The target is a DUF370 domain-containing protein from Caldanaerobius: MFLHLVETKDIALKDVIAILDIDSFNNAECNIELLRHALINGRVEKLSDEESKSVIIANVDGKQVVYFSPFSSITLYKRAYIVDELNIL

The starting binder is a nanobody, numbered sequentially rather than by an antibody scheme: EVQLVESGGGLVQAGDSLRLSCTASGRLSGNRVSAWFRQAPGKEREFVSVIIWSIGLIDYADSVRGRFSISADSAKNTVYLQMNSLKPEDTAVYYCAVLDSRIANLPELLKNMEHWGQGTQVTVSS

Predicted complex (target, then binder):
Amino acid sequence: MFLHLVETKDIALKDVIAILDIDSFNNAECNIELLRHALINGRVEKLSDEESKSVIIANVDGKQVVYFSPFSSITLYKRAYIVDELNIL
Amino acid sequence: EVQLVESGGGLVQAGDSLRLSCTASGRLSGNRVSAWFRQAPGKEREFVSVIIWSIGLIDYADSVRGRFSISADSAKNTVYLQMNSLKPEDTAVYYCAVLDSRIANLPELLKNMEHWGQGTQVTVSS
Repeated sequence: MFLHLVETKDIALKDVIAILDIDSFNNAECNIELLRHALINGRVEKLSDEESKSVIIANVDGKQVVYFSPFSSITLYKRAYIVDELNIL
Repeated sequence: EVQLVESGGGLVQAGDSLRLSCTASGRLSGNRVSAWFRQAPGKEREFVSVIIWSIGLIDYADSVRGRFSISADSAKNTVYLQMNSLKPEDTAVYYCAVLDSRIANLPELLKNMEHWGQGTQVTVSS
């Protein structure tokens, strides 16, 4: 199962740790430290030139990866929940 | 073309403060990475501080953390390095550098800086 982020970037749902609203991300000191560690030891990527609205925190093969996305966290959560339609409950 | 001009260097005593400026001519993108490096005589150029504008992140070399701070004035296309509690070991030529990138892996960014200033001398006497 993959989450579509932008035209050229998908991520496996199993690798996603959190999808945060940008303001919520910026208000927590622990997220600043997480961002620093990902910058040095992993990867941080801004997905678009547009203003970022959400932050995706992931662990891909043991590395921290952080994406800054132009889509809202609500939009990304809706994309992630499309799979629930395949699992009729 | 992007040109970078450093200023604010000089001769000071240990414990003093200096503020370096790096002013860019030309247009810089919102995805710029701005950094300060320094090179002491007989040594390799070393990283001092970075600001990654696209994600709003600032970082420092361990040797200057807590003493130096990087800041910026976007309206003036200027990046500053405030250097407090200077030590003789801080004596070096200080360079500013800029790269346009949306991808931030710090070792890669520091290797690939595109535009460099001419440098400004900082000398700290004991």

The site on the target includes a helix bearing L35, R36, L39 and I40, a strand from R43 to K46, the flanking loop residues G42 and L47 to D49, and F68 on another strand. The binder meets it mainly through CDR2 and CDR3. All structures and outcomes here come from computation, not from measurement. Each candidate is compared with the baseline, the best design so far.

## Candidate 1: L106M

In CDR3, L106 rests against target L39, and their backbones share a hydrogen bond. Does L106M strengthen binding?

No, predicted binding stays about the same. Methionine keeps both interactions, so either flexible hydrophobic side chain seems to serve. The baseline keeps leucine.

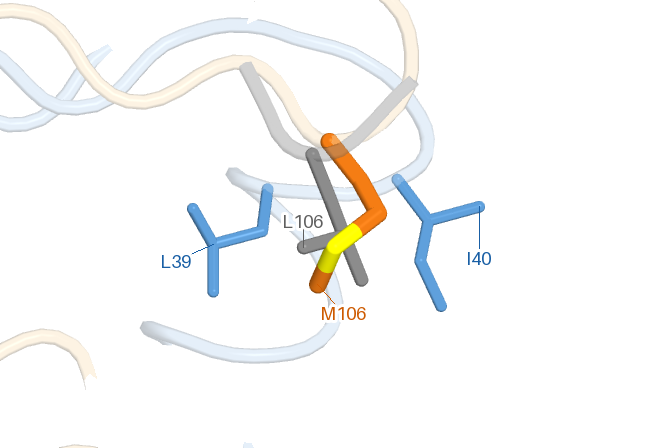
L106M beside target L39 and I40, with the old side chain gray, the new one orange and target residues blue. Each close-up shows one of several predicted models, with close polar atoms joined by dashes; the text counts only contacts that most of the models share.

## Candidate 2: S54D+I55F

In CDR2, S54 touches target K46, while I55 touches target L35, V44 and F68. After S54D+I55F, how well does this binder bind?

About as well as before, the prediction says, and neither mutation is kept. D54 still touches K46, without a salt bridge, and F55 trades L35 for target E45 and K46. Binder R32 replaces N31 as a partner of target D49. These exchanges may roughly cancel.

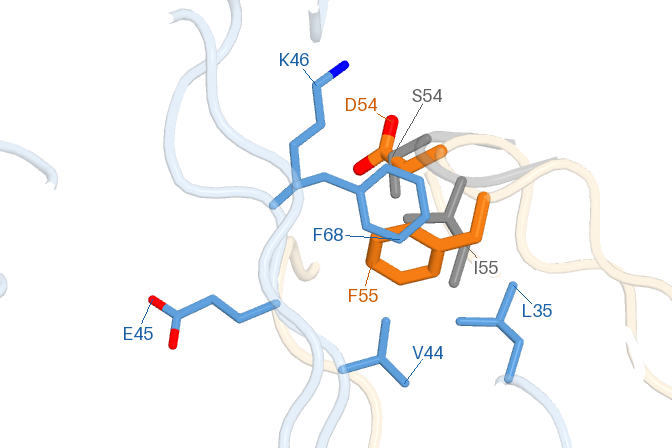
S54D+I55F with target L35, V44, E45, K46 and F68.

## Candidate 3: R102Y

R102 in CDR3 pairs its backbone with target K46, lies against K46 and S48, hydrogen-bonds to the L47 backbone and forms a salt bridge with D49. Suppose R102Y is introduced. What happens to binding?

It is predicted to weaken. No reliable bound arrangement emerges, so the new contacts are unknown, but losing the positive charge beside target D49 is a plausible cause.

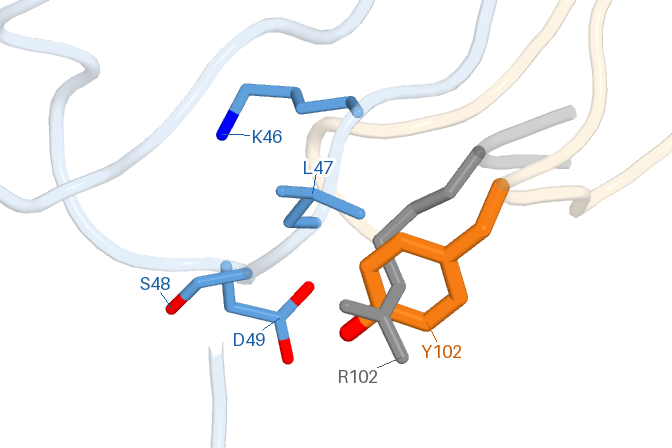
R102Y with target K46, L47, S48 and D49.

## Candidate 4: I103Y

Next along CDR3, I103 lies against target R43 and E45. Does I103Y cost us anything?

Yes, predicted binding drops, and the binder can no longer be placed with confidence. Isoleucine favors an extended backbone and may support the hydrogen bonds its neighbors make to the target strand, while a bulky ring may fit poorly.

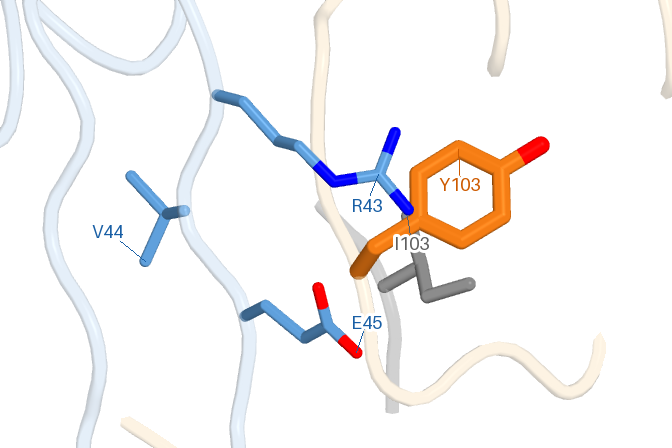
I103Y with target R43, V44 and E45.

## Candidate 5: L57M+P107G

L57 in CDR2 sits against target L35 and L39, and P107 in CDR3 only grazes target L39 and I40. Does L57M+P107G strengthen binding?

No, modelled binding hardly moves, and the baseline stands. M57 keeps those helix contacts and adds target R36, G107 remains marginal, and binder R102 loses its hydrogen bond to target L47. Gain and loss may offset each other.

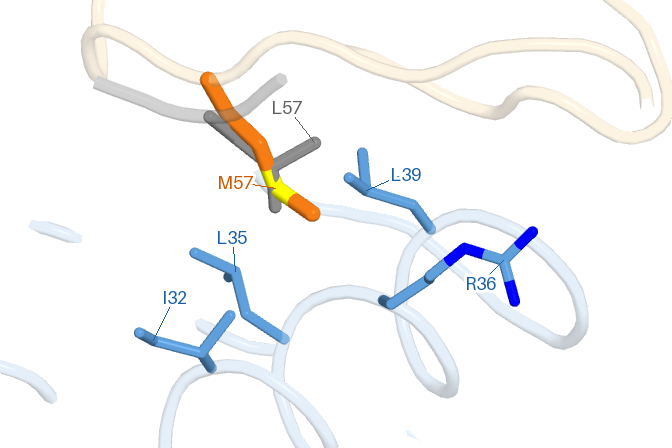
L57M with target I32, L35, R36 and L39.

## Candidate 6: I103R

We return to I103 and its contacts with target R43 and E45. After I103R, how well does this binder bind?

Less well than before, by prediction, with no dependable pose to inspect. Arginine could pair with E45, but it could also be repelled by R43. Since tyrosine fares poorly too, the position probably prefers isoleucine's compact, branched shape.

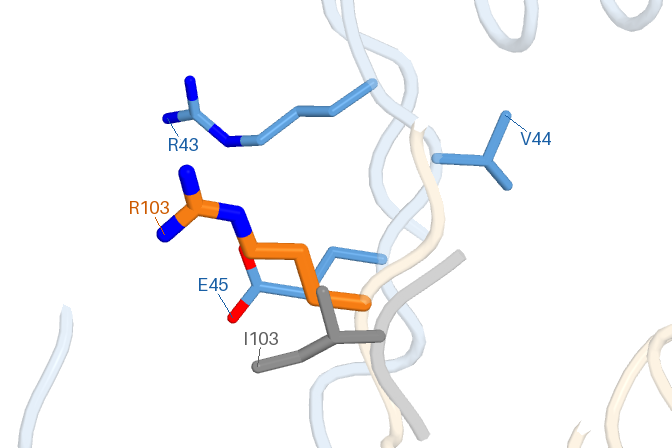
I103R with target R43, V44 and E45.

## Candidate 7: P107F

P107 sits at the fringe of the interface, brushing target L39 and I40. Suppose P107F is introduced. What happens to binding?

Little change is expected, and proline stays. The ring merely skims I40, which suggests that extra bulk finds little to fill here.

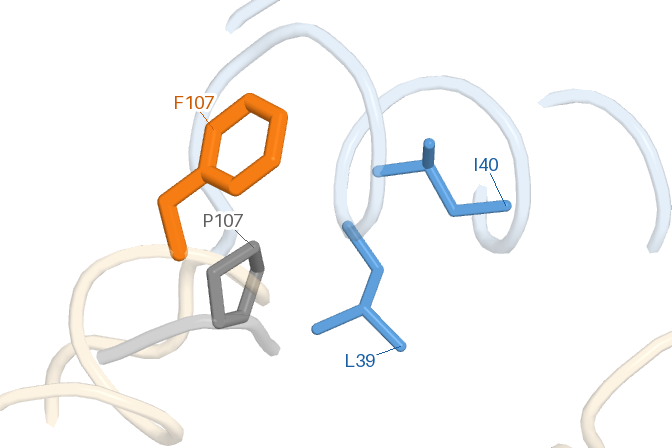
P107F with target L39 and I40.

## Candidate 8: I52M

I52 in CDR2 leans on target L39. Does I52M cost us anything?

No, it gains predicted binding and becomes the baseline. M52 touches target V44 instead, and other contacts shift: binder L57 reaches target V44, binder D59 target L39, and binder P107 target I40. Meanwhile, binder I55 leaves V44 and binder R102 loses its bond to target L47. Unbranched methionine may let the loops settle more snugly against the helix.

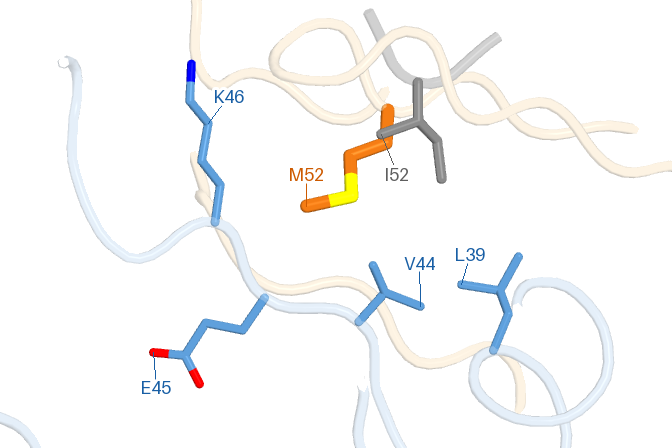
I52M with target L39, V44, E45 and K46.

## Candidate 9: I58T+A104L

I58 in CDR2 has no lasting target contact, while A104 in CDR3 pairs its backbone with target V44. Does I58T+A104L strengthen binding?

Yes, predicted binding strengthens, and both mutations join I52M in the baseline. L104 keeps the backbone bond and presses against target L39 and V44, while binder M52 gives up V44. T58 gains a backbone hydrogen bond with target R36. Better burial of the hydrophobic patch may help, as may the new bond, but we cannot separate them.

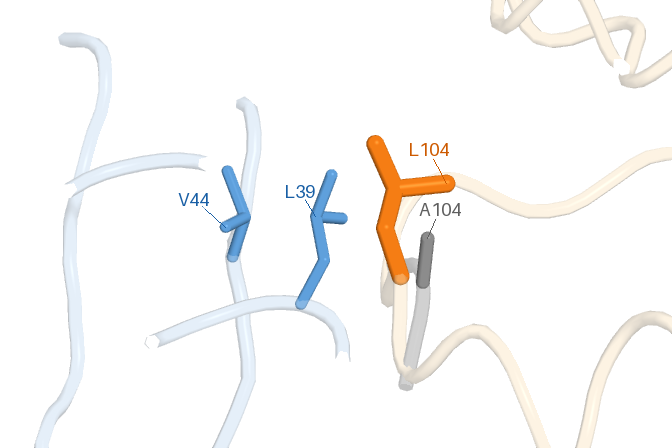
A104L with target L39 and V44.

## Candidate 10: R102H+I103D

In this baseline, R102 engages the backbone of target K46, touches S48 and forms a salt bridge with D49, while binder I103 touches target E45. After R102H+I103D, how well does this binder bind?

Far less well, according to the prediction, and no trustworthy pose is found. Histidine is shorter than arginine and mostly neutral, and aspartate would put negative charge beside E45. Either or both could be responsible.

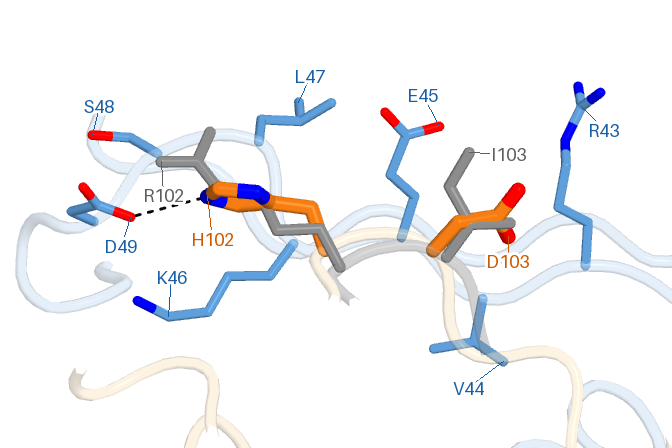
R102H+I103D with target residues R43 through D49.

## Candidate 11: I55Y+N105I

I55 now touches target F68, and N105 in CDR3 hydrogen-bonds to the backbone of target G42. Suppose I55Y+N105I is introduced. What happens to binding?

It is predicted to weaken sharply. Y55 touches target K46 and F68, and binder S54 gains a hydrogen bond to K46. I105 lies against target R43, but its side chain cannot bond to G42. That loss or an awkward fit of either new side chain might be the cause; neither mutation is tested alone.

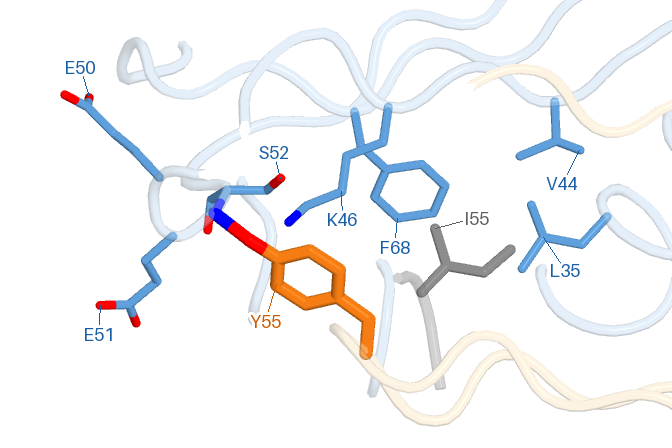
I55Y with nearby target residues, including L35, V44, K46 and F68.

## Candidate 12: N112R

N112, late in CDR3, makes no persistent contact with the target. Does N112R cost us anything?

No, computed binding improves, and N112R enters the baseline. Arginine makes no persistent contact either, so the contacts do not explain the gain.

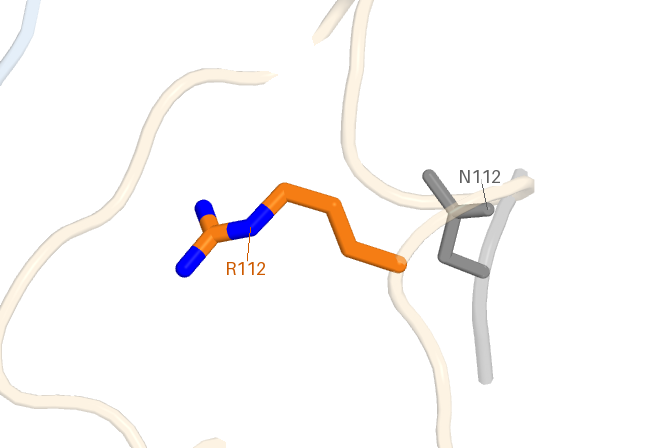
N112R, with no target residue close enough to draw.

## Candidate 13: E108G

E108 in CDR3 also lacks a steady target partner. Does E108G strengthen binding?

No, predicted binding stays about level, and glutamate remains. Glycine finds no partner, while binder N105 trades its bond to target G42 for contact with target R43. That bond alone may therefore be dispensable.

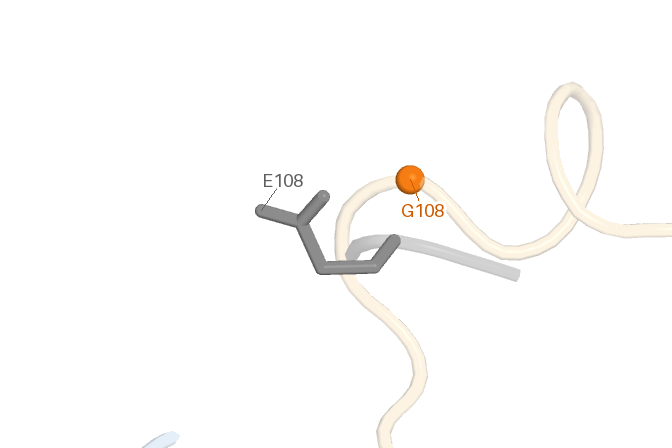
E108G, with no target residue near enough to show.

## Candidate 14: E108G+L110E

Like E108, its CDR3 neighbor L110 has no regular target contact. After E108G+L110E, how well does this binder bind?

About as well as before in the model, so the baseline holds. Neither new residue engages the target, and binder N105 makes the same trade. These positions seem to tolerate changes in charge.

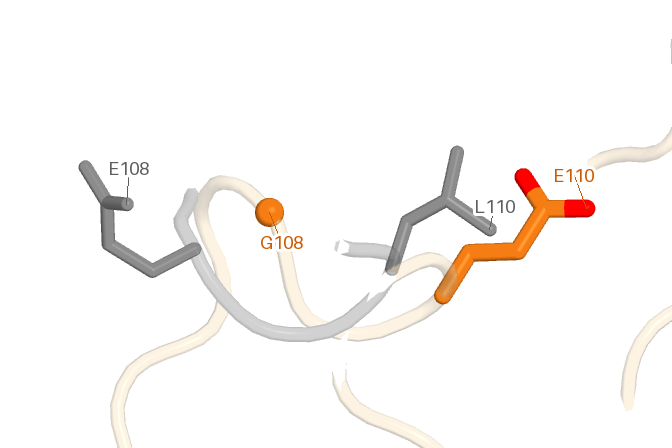
E108G+L110E, with no target residue within drawing range.

## Candidate 15: L28T

L28 in CDR1 has no stable hold on the target. Suppose L28T is introduced. What happens to binding?

Hardly any change is predicted, and the mutation is set aside. Binder N105 again shifts from target G42 to R43, but threonine stays off the interface, which probably accounts for the indifference.

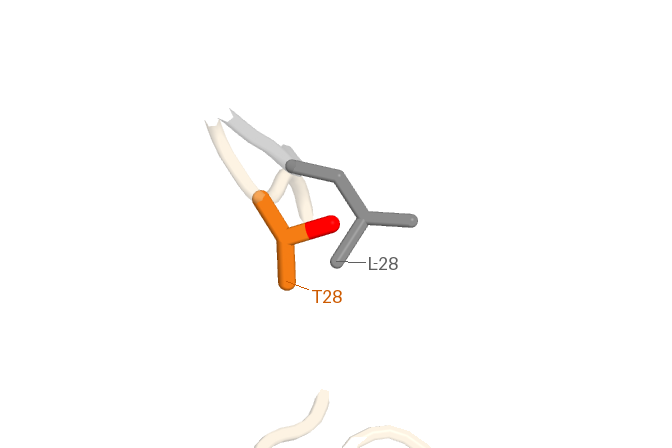
L28T, with no target residue close enough to appear.

## Candidate 16: G30S+V33I

Neither G30 nor V33, both in CDR1, consistently touches the target. Does G30S+V33I cost us anything?

No, predicted binding holds, though the baseline is unchanged. S30 just brushes target D49, and I33 finds no partner. Target R36 gains packing from binder D59 and a salt bridge from binder D62, perhaps too exposed to water to add much.

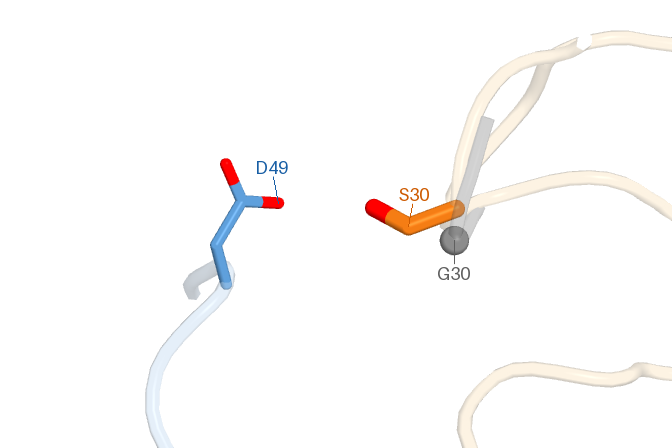
G30S with target D49.

## Candidate 17: L28T+V33I

L28 and V33 both lie outside the steady interface. Does L28T+V33I strengthen binding?

No, computed binding is about the same, and neither mutation is kept. Both new side chains remain unengaged, presumably leaving them little influence.

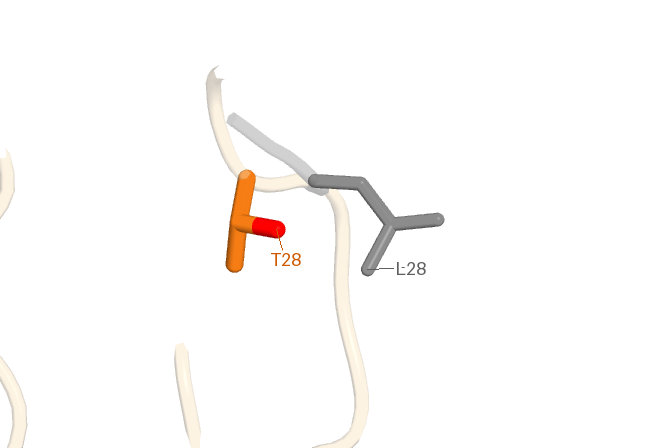
L28T, with no target residue near enough to draw.

## What the target wants

The best design carries I52M+I58T+A104L+N112R and is predicted to bind far better than the start: EVQLVESGGGLVQAGDSLRLSCTASGRLSGNRVSAWFRQAPGKEREFVSVIMWSIGLTDYADSVRGRFSISADSAKNTVYLQMNSLKPEDTAVYYCAVLDSRILNLPELLKRMEHWGQGTQVTVSS

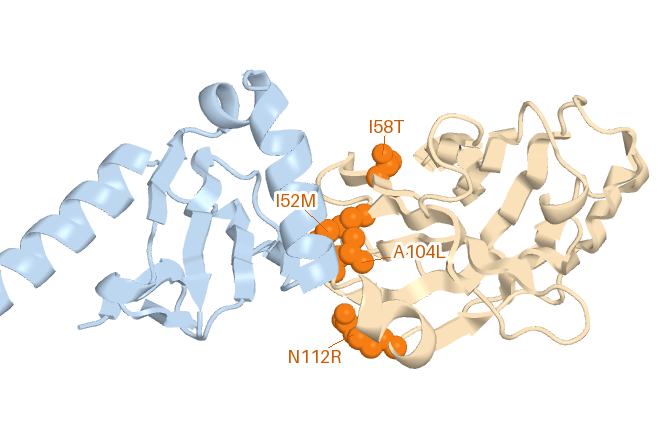
The final complex, with the target pale blue, the binder pale orange and the side chains that differ from the start as orange spheres.

The predictions favor a CDR3 that runs along the target strand and onto the helix. In the confidently modelled final interface, binder R102, L104 and L106 pair their backbones with target K46, V44 and L39. Arginine suits position 102, where it reaches target D49, and isoleucine suits 103. Leucine at 104, favored together with T58, covers target L39, while 106 accepts leucine or methionine.

In CDR2, the predictions favor methionine at 52 and hydrophobic side chains at 55 and 57 to cover target L35, L39, V44 and F68, with binder D59 answering the charge of target R36. They also favor R112, for no reason visible in the contacts.

They argue against tyrosine at 102, tyrosine or arginine at 103, and especially the pairs R102H+I103D and I55Y+N105I. The mutations tried in CDR1 and at 107, 108 and 110 leave predicted binding about where it is.